Biochemist: How does a small helical binder cover a patch of leucines and aromatic rings while accommodating the charged groups around it? That is the problem on this organic hydroperoxide reductase, OsmC/OhrA, from Nocardiopsaceae.

The target: MTDNPGNPENREEAESGTVHRAVATAEGGHVRTEDGAVSSALGSPLNPSQGAPTPENLLAAGFAACLHHAAAEAAAGGDDEGDRPVRVRTTVGLDRDDDGRYALDVRATVFAEGMSEDQQEAIAREANGIWPFGGEHDPRFTVSVSPGENKPPG

The starting minibinder: MSEETMEAMLEIAEESGDPPAVALLSIMLEVYEASSGDDEEDEAMREIIPELIERLLDWIERRQS

Predicted structure:
């Protein structure tokens, strides 16, 4: 019998943390995942592109599109600037806790560059109040919605 | 979950007049169907996704009333 020290995923206590993860961005009338597995126009059904996107890819794109719609509404309601240039980035992870329980984690950032910090915070908060997944705490599904930074990353 | 049940849910979502909600429900149903394996990750998704669908459908109903 050989030992199995090189297989870290066979013990759940050794691998708490993120098991799978995907990132998507919705802006400019489109949503896409970082790996390109999903790329679609906003307001259209999200069809898998070529290949087989992961469940997290699909969810990240879907959450980004959904939150983008809410964020655009929030931006229009706060300041009527005619153009509502918001960008939403989601990170969807399937996480495993110390007890071996799985949870889906959604971290979303709402970028409204060109608006004041107070407006960006208000837009993110309002968007989180509009879309379906703000508010209630569920141990198997966690969601956070935050404003993006005013300064673009370098 | 049967195809008939999925079509009924999509009809409800389409009545909301919110295309992102329809798209998200469609994606959640697809993820549920794709999570058919015996591994722990697929089992977890089969437990989590129905709760997300319920939350989305409840949200749709609240906006229509």
């Amino acid at each position: 019998m050989t030992d199995n020290p090189g297989n870290p995923e066979n013990r759940e206590e050794a691998e708490s943390g993120t098991v799978h993860r995907a990132v998507a961005t919705a802006e400019g009338g489109h949503v896409r995942t970082e790996d390109g597995a999903v790329s679609s126009a906003l307001g259209s059904p999200l069809n898998p592109s070529q290949g087989a996107p992961t469940p997290e890819n699909l969810l990240a794109a879907g959450f980004a599109a959904c939150l983008h719609h809410a964020a655009a509404e929030a931006a229009a309601g706060g300041d009527d600037e005619g153009d509502r240039p918001v960008r939403v980035r989601t990170t969807v992870g399937l996480d495993r806790d110390d007890d071996g329980r799985y949870a889906l984690d959604v971290r979303a950032t709402v970028f409204a560059e060109g608006m004041s910090e107070d407006q960006q915070e208000a837009i993110a908060r309002e968007a989180n109040g509009i879309w379906p997944f703000g508010g209630e705490h569920d141990p198997r599904f966690t969601v956070s919605v935050s404003p993006g930074e005013n300064k673009p990353p370098g | 979950m049967s195809e008939e049940t999925m079509e009924a849910m999509l009809e409800i979502a389409e009545e909301s007049g919110d295309p992102p909600a329809v798209a998200l429900l469609s994606i959640m149903l697809e993820v549920y169907e794709a999570s058919s394996g015996d591994d722990e990750e697929d089992e977890a998704m089969r437990e989590i996704i129905p709760e997300l669908i319920e939350r989305l459908l409840d949200w749709i109903e609240r906006r229509q009333s």

Structural biologist: The structures and outcomes here are all computed predictions, with no assay behind them. Binder helix 2 lies against target Leu58, Leu59 and Phe63, while helix 3 runs from target Tyr102 to Trp131. Each step changes the binder and is compared with the baseline, the best design so far.

Biochemist: What comes of isoleucine 27 to leucine with glutamate 40 to arginine?

Structural biologist: The pair ranks far worse, with no reliable pose. In the baseline, binder Ile27 rests on target Leu46, Leu58 and Leu59, and binder Glu40 forms a salt bridge with target Arg96. An arginine there could be repelled, but the two effects are mixed.

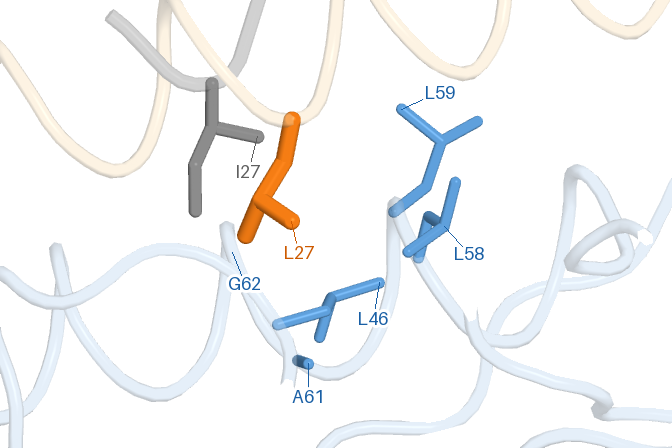
Isoleucine 27 to leucine near target Leu46, Leu58 and Leu59, with the old side chain gray, the new orange and the target blue. Dashes in these pictures mark polar contacts in a single prediction; the description keeps to bonds found in a majority of the models.

Biochemist: And isoleucine 27 to leucine alone?

Structural biologist: It also ranks far worse. Of those target leucines, the new side chain keeps only Leu58. Leucine is as large as isoleucine but branches one carbon farther out, so shape is the likely problem.

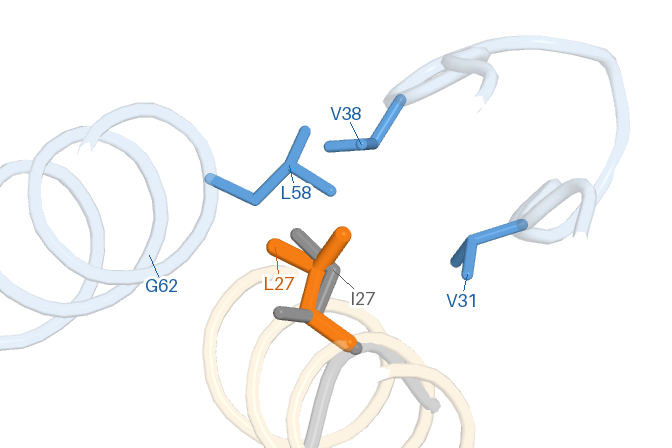
Isoleucine 27 to leucine near target Leu58 and Gly62, with the old binder laid onto the new pose.

Biochemist: Suppose that change comes with proline 19 to methionine, leucine 24 to phenylalanine and glutamate 41 to aspartate?

Structural biologist: That ranks far worse, and no convincing complex emerges. Binder Leu24 normally sits against target Gly62, Phe63, Cys66 and Phe133, where a ring might be crowded. The change at 27 could explain the result by itself, though.

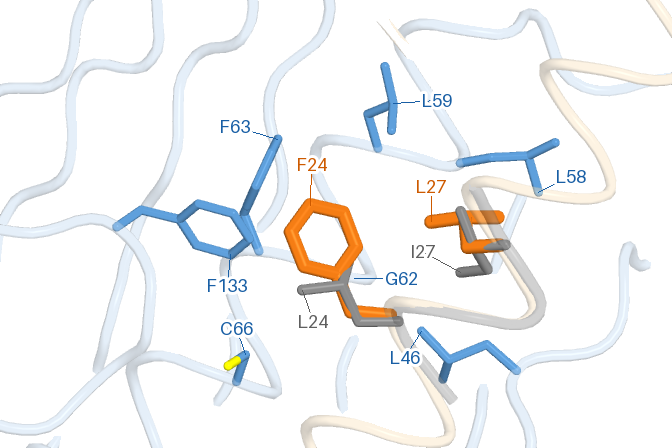
Leucine 24 to phenylalanine and isoleucine 27 to leucine, laid onto the earlier pose near target Leu58, Phe63 and Phe133.

Biochemist: How about glutamate 30 to tyrosine, in helix 2?

Structural biologist: This ranks better and becomes the baseline. Both side chains touch target Leu58, but a ring probably covers a leucine more favorably than a charged group does. Elsewhere, binder Asp18 gains a hydrogen bond to target His69.

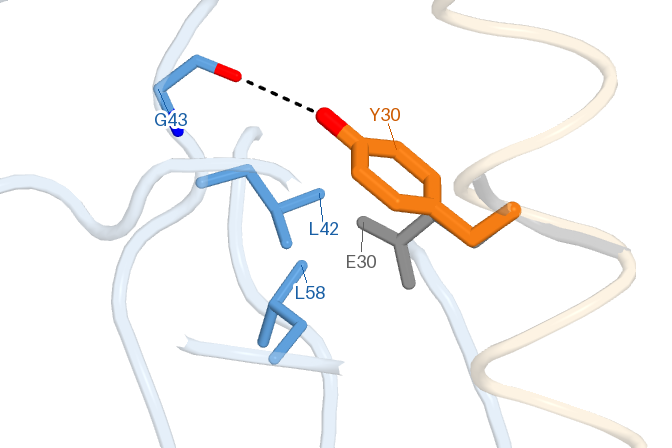
Glutamate 30 to tyrosine near target Leu42, Gly43 and Leu58, with the old binder laid onto the new pose.

Biochemist: Take serine 26 to proline, tyrosine 30 to leucine, aspartate 39 to alanine and glutamate 51 to serine.

Structural biologist: Together they rank far worse. The pose shifts, binder Leu30 does not hold target Leu58, and binder Ser51 lacks the salt bridge to target Arg140. Proline may also distort helix 2, so there are several suspects.

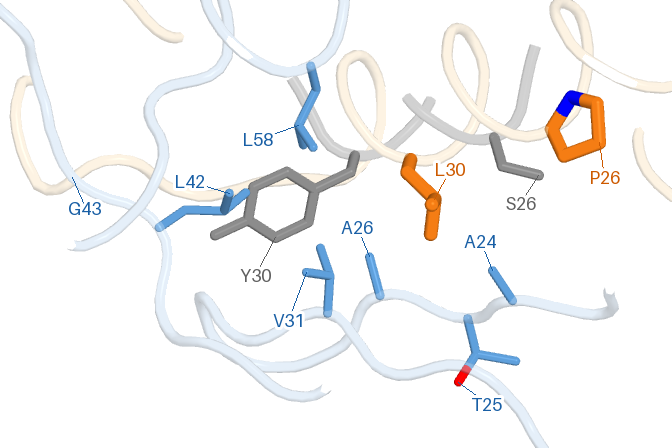
Tyrosine 30 to leucine and serine 26 to proline near target Leu42, Gly43 and Leu58.

Biochemist: What about tyrosine 30 to glutamate with isoleucine 48 to leucine?

Structural biologist: The result ranks worse. Position 30 loses target Leu58. In helix 3, binder Ile48 lies on the target strand at Ala103 and Leu104, whereas leucine only grazes that area. Reversing the earlier gain may account for some or all of the drop.

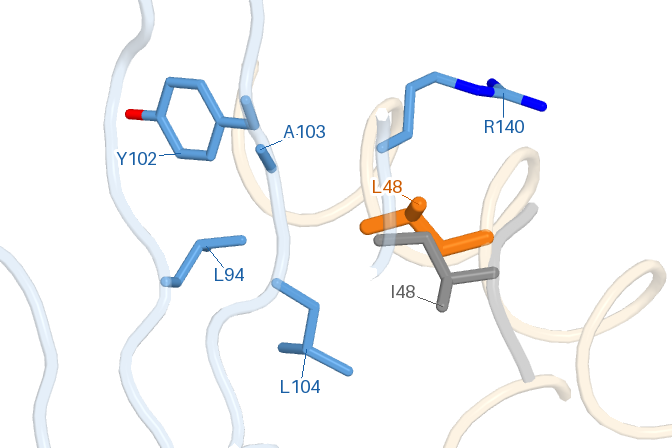
Isoleucine 48 to leucine near target Leu94, Ala103 and Leu104.

Biochemist: And serine 26 to histidine plus glycine 37 to isoleucine?

Structural biologist: These rank worse too. Neither position has a lasting target contact before or after, so the contacts offer little explanation. Gly37 is in a binder loop, which may need its flexibility.

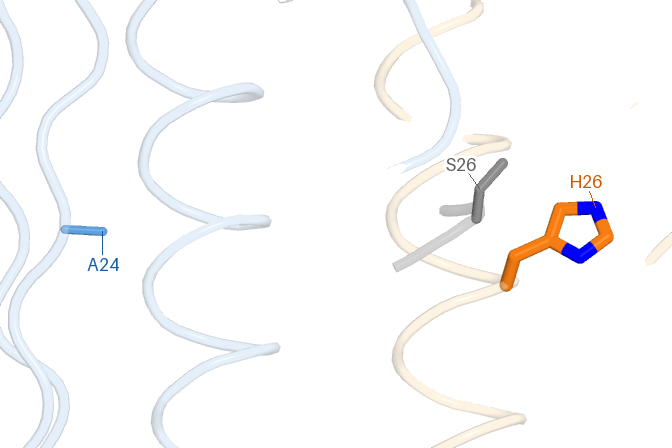
Serine 26 to histidine near target Ala24.

Biochemist: What does glutamate 40 to proline do?

Structural biologist: It ranks about the same and is not kept. Proline gives up the hydrogen bond to target Tyr102 but still lies against it, suggesting that the bond is dispensable. This early in helix 3, proline is probably easy to accommodate.

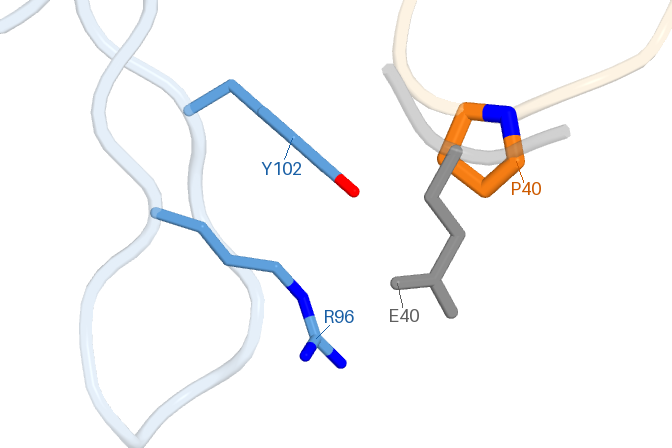
Glutamate 40 to proline near target Arg96 and Tyr102.

Biochemist: Consider glutamate 14 to lysine, isoleucine 27 to valine, tyrosine 30 to aspartate and isoleucine 48 to threonine.

Structural biologist: That set ranks far worse, without a trustworthy pose. It shrinks side chains facing target Leu58 and Leu104 and makes positions 30 and 48 more polar. Lost hydrophobic packing is plausible, but no single change can be blamed.

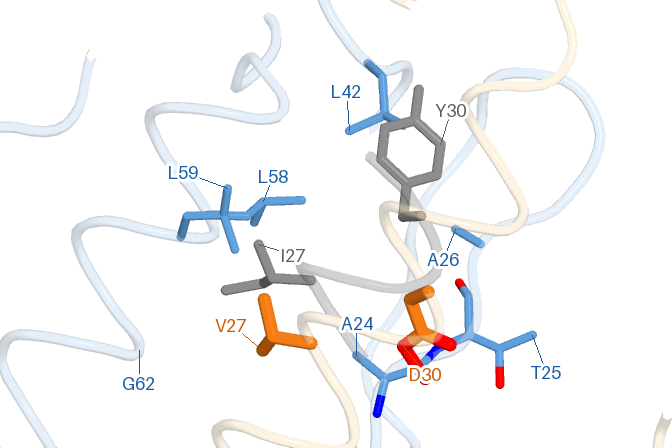
Isoleucine 27 to valine and tyrosine 30 to aspartate near target Leu42, Leu58 and Leu59.

Biochemist: What happens with valine 31 to alanine and glutamate 51 to alanine?

Structural biologist: The design ranks better, and both carry forward. Binder Ala31 retains target Pro55, Leu58 and Leu59. Binder Ala51 trades the salt bridge for packing against target Arg140 and Phe141, and removes a negative charge near target Asp138. The pose shifts, bringing binder Ala34 and Met45 onto target Pro55. Closer seating or relieved repulsion could each be responsible.

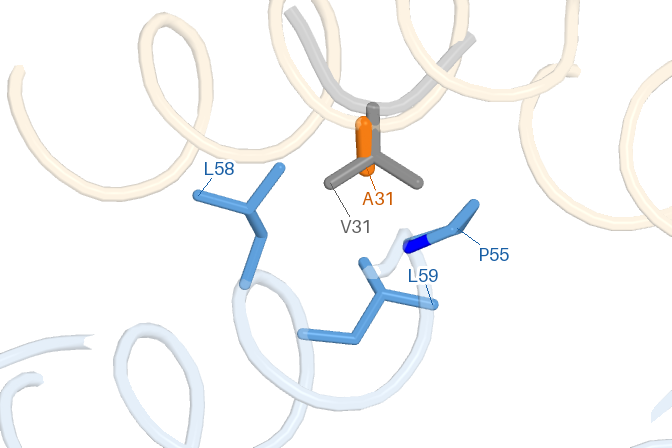
Valine 31 to alanine near target Pro55, Leu58 and Leu59, with the old binder laid onto the new pose.

Biochemist: And glutamate 14 to arginine, alanine 23 to glycine, glutamate 40 to proline and alanine 51 to proline?

Structural biologist: The combination ranks far worse. Position 51 comes away from target Arg140 and Phe141, and binder Leu52 loses target Leu59 and Phe63. Proline at 40 was tolerated earlier, so I suspect helix disruption by Pro51 or Gly23.

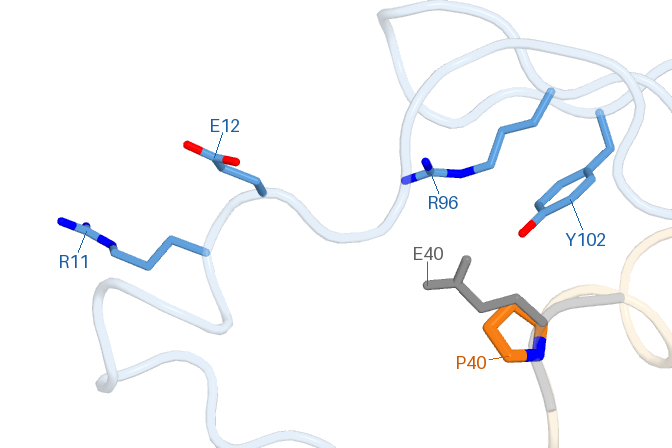
Glutamate 40 to proline near target Arg96 and Tyr102.

Biochemist: How do threonine 5 to glutamate, valine 22 to threonine, alanine 23 to arginine and isoleucine 27 to valine fare?

Structural biologist: They rank better, and all four enter the baseline. Binder Arg23 reaches a target loop that alanine did not, lying along Gly43 and Ser44 and hydrogen bonding to the Gly43 backbone. Binder Val27 touches target Leu46, Leu58 and Gly62, where isoleucine in this pose held only Leu58. Positions 5 and 22 stay clear of the target. The new contacts suggest an explanation, but neither change is isolated.

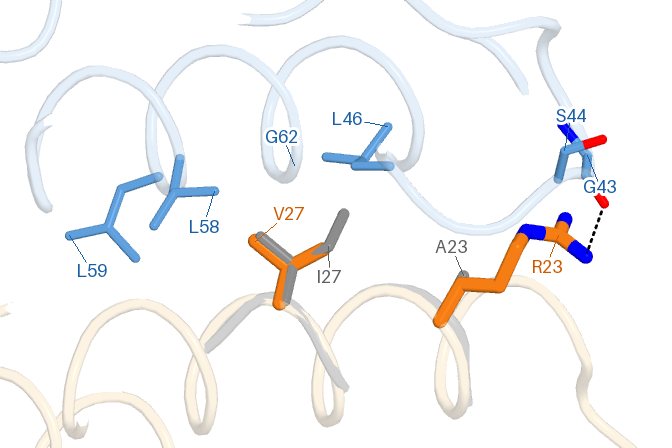
Isoleucine 27 to valine and alanine 23 to arginine near target Gly43, Ser44, Leu46 and Leu58.

Biochemist: What about proline 20 to asparagine?

Structural biologist: The ranking is essentially unchanged, so proline stays. Asparagine adds a hydrogen bond to target His69 while keeping the packing, but binder Arg23 loses its bond to target Gly43. The two may cancel.

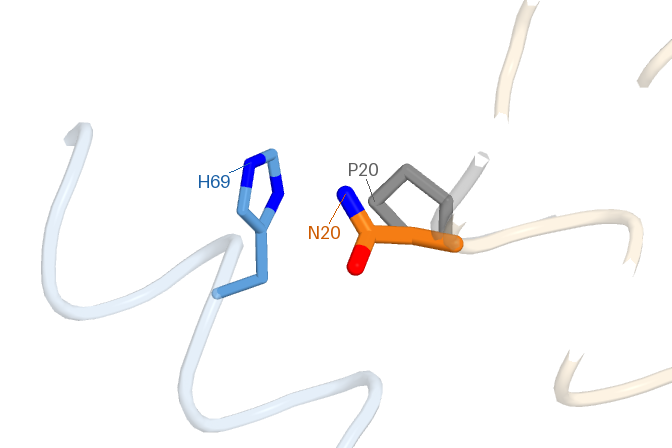
Proline 20 to asparagine beside target His69.

Biochemist: And glutamate 43 to arginine?

Structural biologist: It ranks level with the baseline and is left out. Neither side chain engages the target from this spot in helix 3, which probably explains why reversing the charge matters so little.

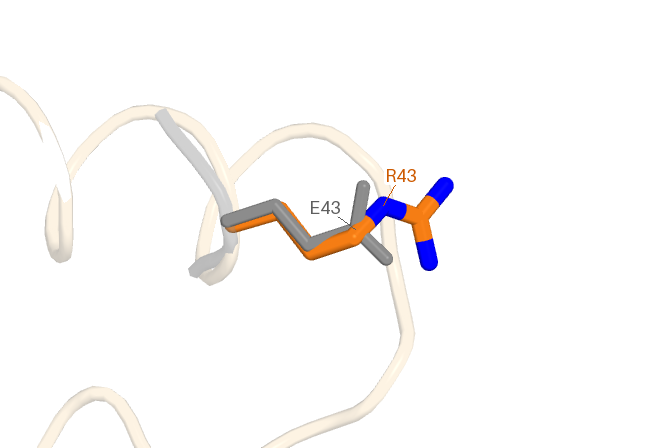
Glutamate 43 to arginine, with no target residue close enough to draw.

Biochemist: Where do tyrosine 30 to arginine and alanine 51 to serine land?

Structural biologist: They rank about equal to the baseline, which stands. Binder Arg30 gives up target Pro48, keeps Leu58 and hydrogen bonds to the Leu46 backbone. Its long hydrocarbon stem may substitute for the ring. Binder Ser51 meets target Arg140 and Phe141 just as alanine does.

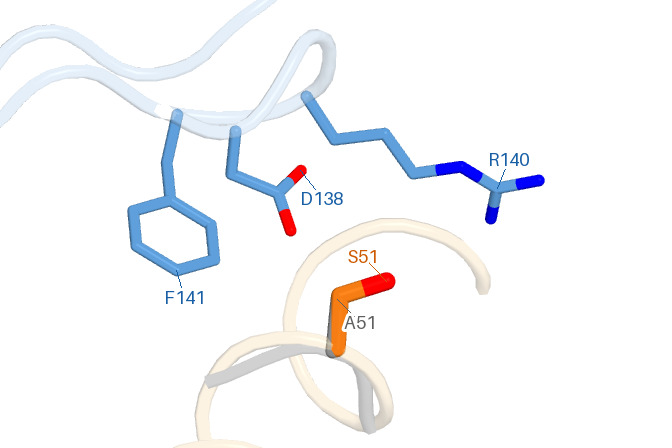
Alanine 51 to serine near target Asp138, Arg140 and Phe141.

Biochemist: Does alanine 34 to methionine make a difference?

Structural biologist: The ranking hardly moves, and alanine remains. Both touch target Pro55, and the longer chain finds no additional partner.

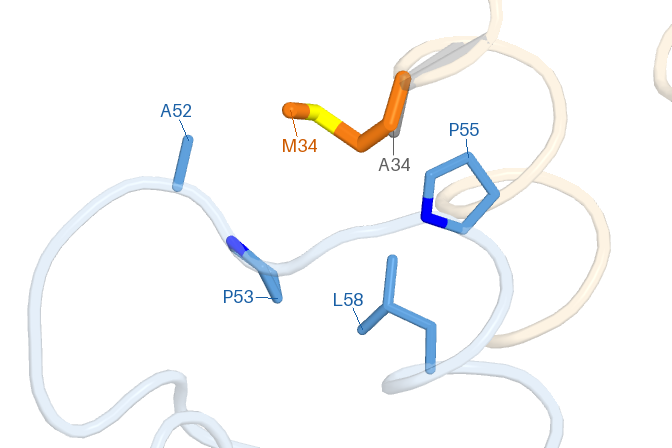
Alanine 34 to methionine near target Pro53, Pro55 and Leu58.

Biochemist: What of methionine 28 to isoleucine?

Structural biologist: It ranks much the same and is not adopted. Methionine reaches target Phe63 and Phe133, while the shorter isoleucine rests on target Leu59. Binder Leu24 picks up Phe63, perhaps compensating.

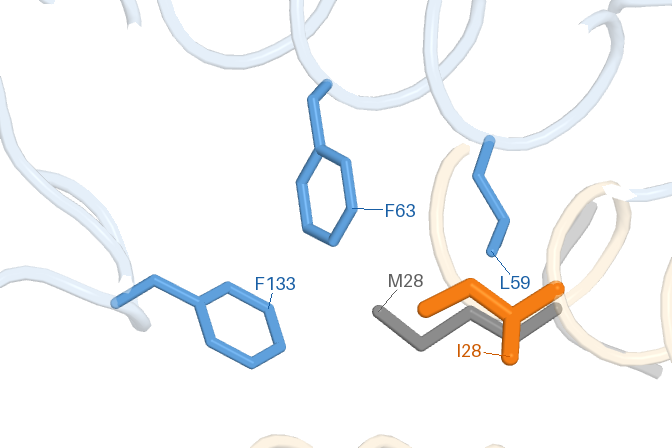
Methionine 28 to isoleucine near target Leu59, Phe63 and Phe133.

Biochemist: And alanine 31 to methionine with leucine 52 to tyrosine?

Structural biologist: That pair ranks far worse, with no dependable pose. Binder Leu52 is surrounded by target Leu59, Phe63, Phe133 and Phe141, a poor setting for a larger ring bearing a hydroxyl. Methionine also adds bulk against target Pro55, Leu58 and Leu59. Either could force the surfaces apart.

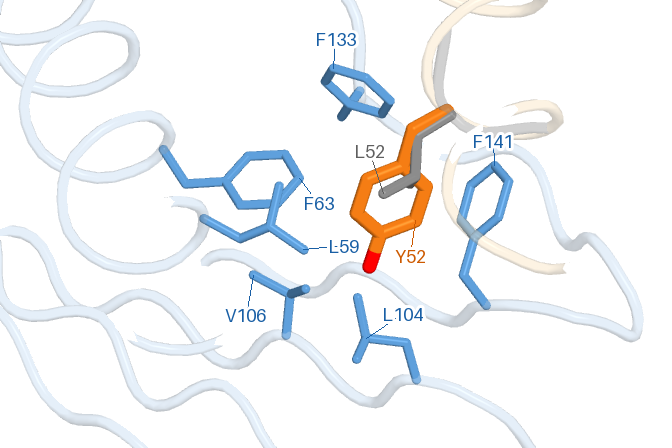
Leucine 52 to tyrosine, laid onto the earlier pose near target Leu59, Phe63, Phe133 and Phe141.

Biochemist: How does alanine 51 to proline with arginine 55 to lysine come out?

Structural biologist: It ranks worse. Binder Pro51 only brushes target Asp138 and Phe141 and may kink helix 3. Binder Lys55 keeps target Phe133 and Phe141 but lacks arginine's hydrogen bond to the target Glu136 backbone. Either could contribute.

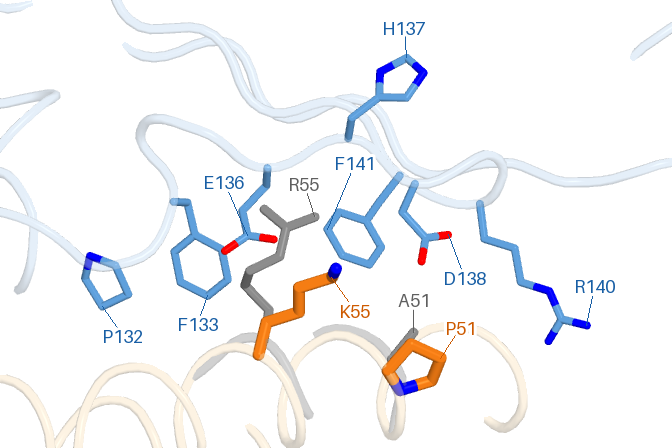
Arginine 55 to lysine and alanine 51 to proline near target Phe133, Glu136 and Phe141.

Biochemist: Which design is best overall?

Structural biologist: The one carrying Glu5, Thr22, Arg23, Val27, Tyr30, Ala31 and Ala51. It ranks far better than the start, and its interface is predicted with confidence.

Its sequence: MSEEEMEAMLEIAEESGDPPATRLLSVMLYAYEASSGDDEEDEAMREIIPALIERLLDWIERRQS

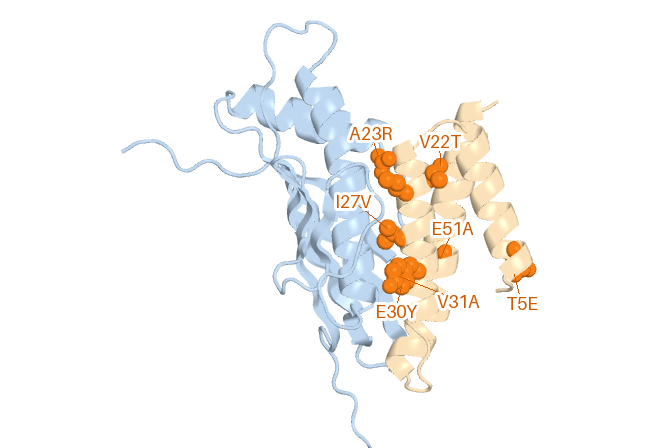
The final complex, with the target pale blue, the binder pale orange and side chains that differ from the start as orange spheres.

Biochemist: So what does this target want from a binder?

Structural biologist: The predictions favor closely fitted hydrophobic packing from two helices. On helix 2, that means Leu24 and methionine or isoleucine at 28 over the target's Leu59, Phe63 and Phe133 patch. Around target Leu58, they favor a beta-branched residue at 27, a small one at 31, and tyrosine, or possibly arginine, at 30. Binder Arg23 can reach the target's Gly43 loop.

On helix 3, the favored design keeps Ile48 on target Leu104, Leu52 among the phenylalanines, Arg55 bonded to the target Glu136 backbone and Trp59 on target Trp131 and Pro132, though none is tested alone. Position 51 appears to suit a small, uncharged residue.

The predictions argue most directly against leucine at 27 and glutamate at 30. With less certainty, since these changes come in groups, they discourage proline within the helices at 26 or 51 and extra bulk at 24, 31 or 52.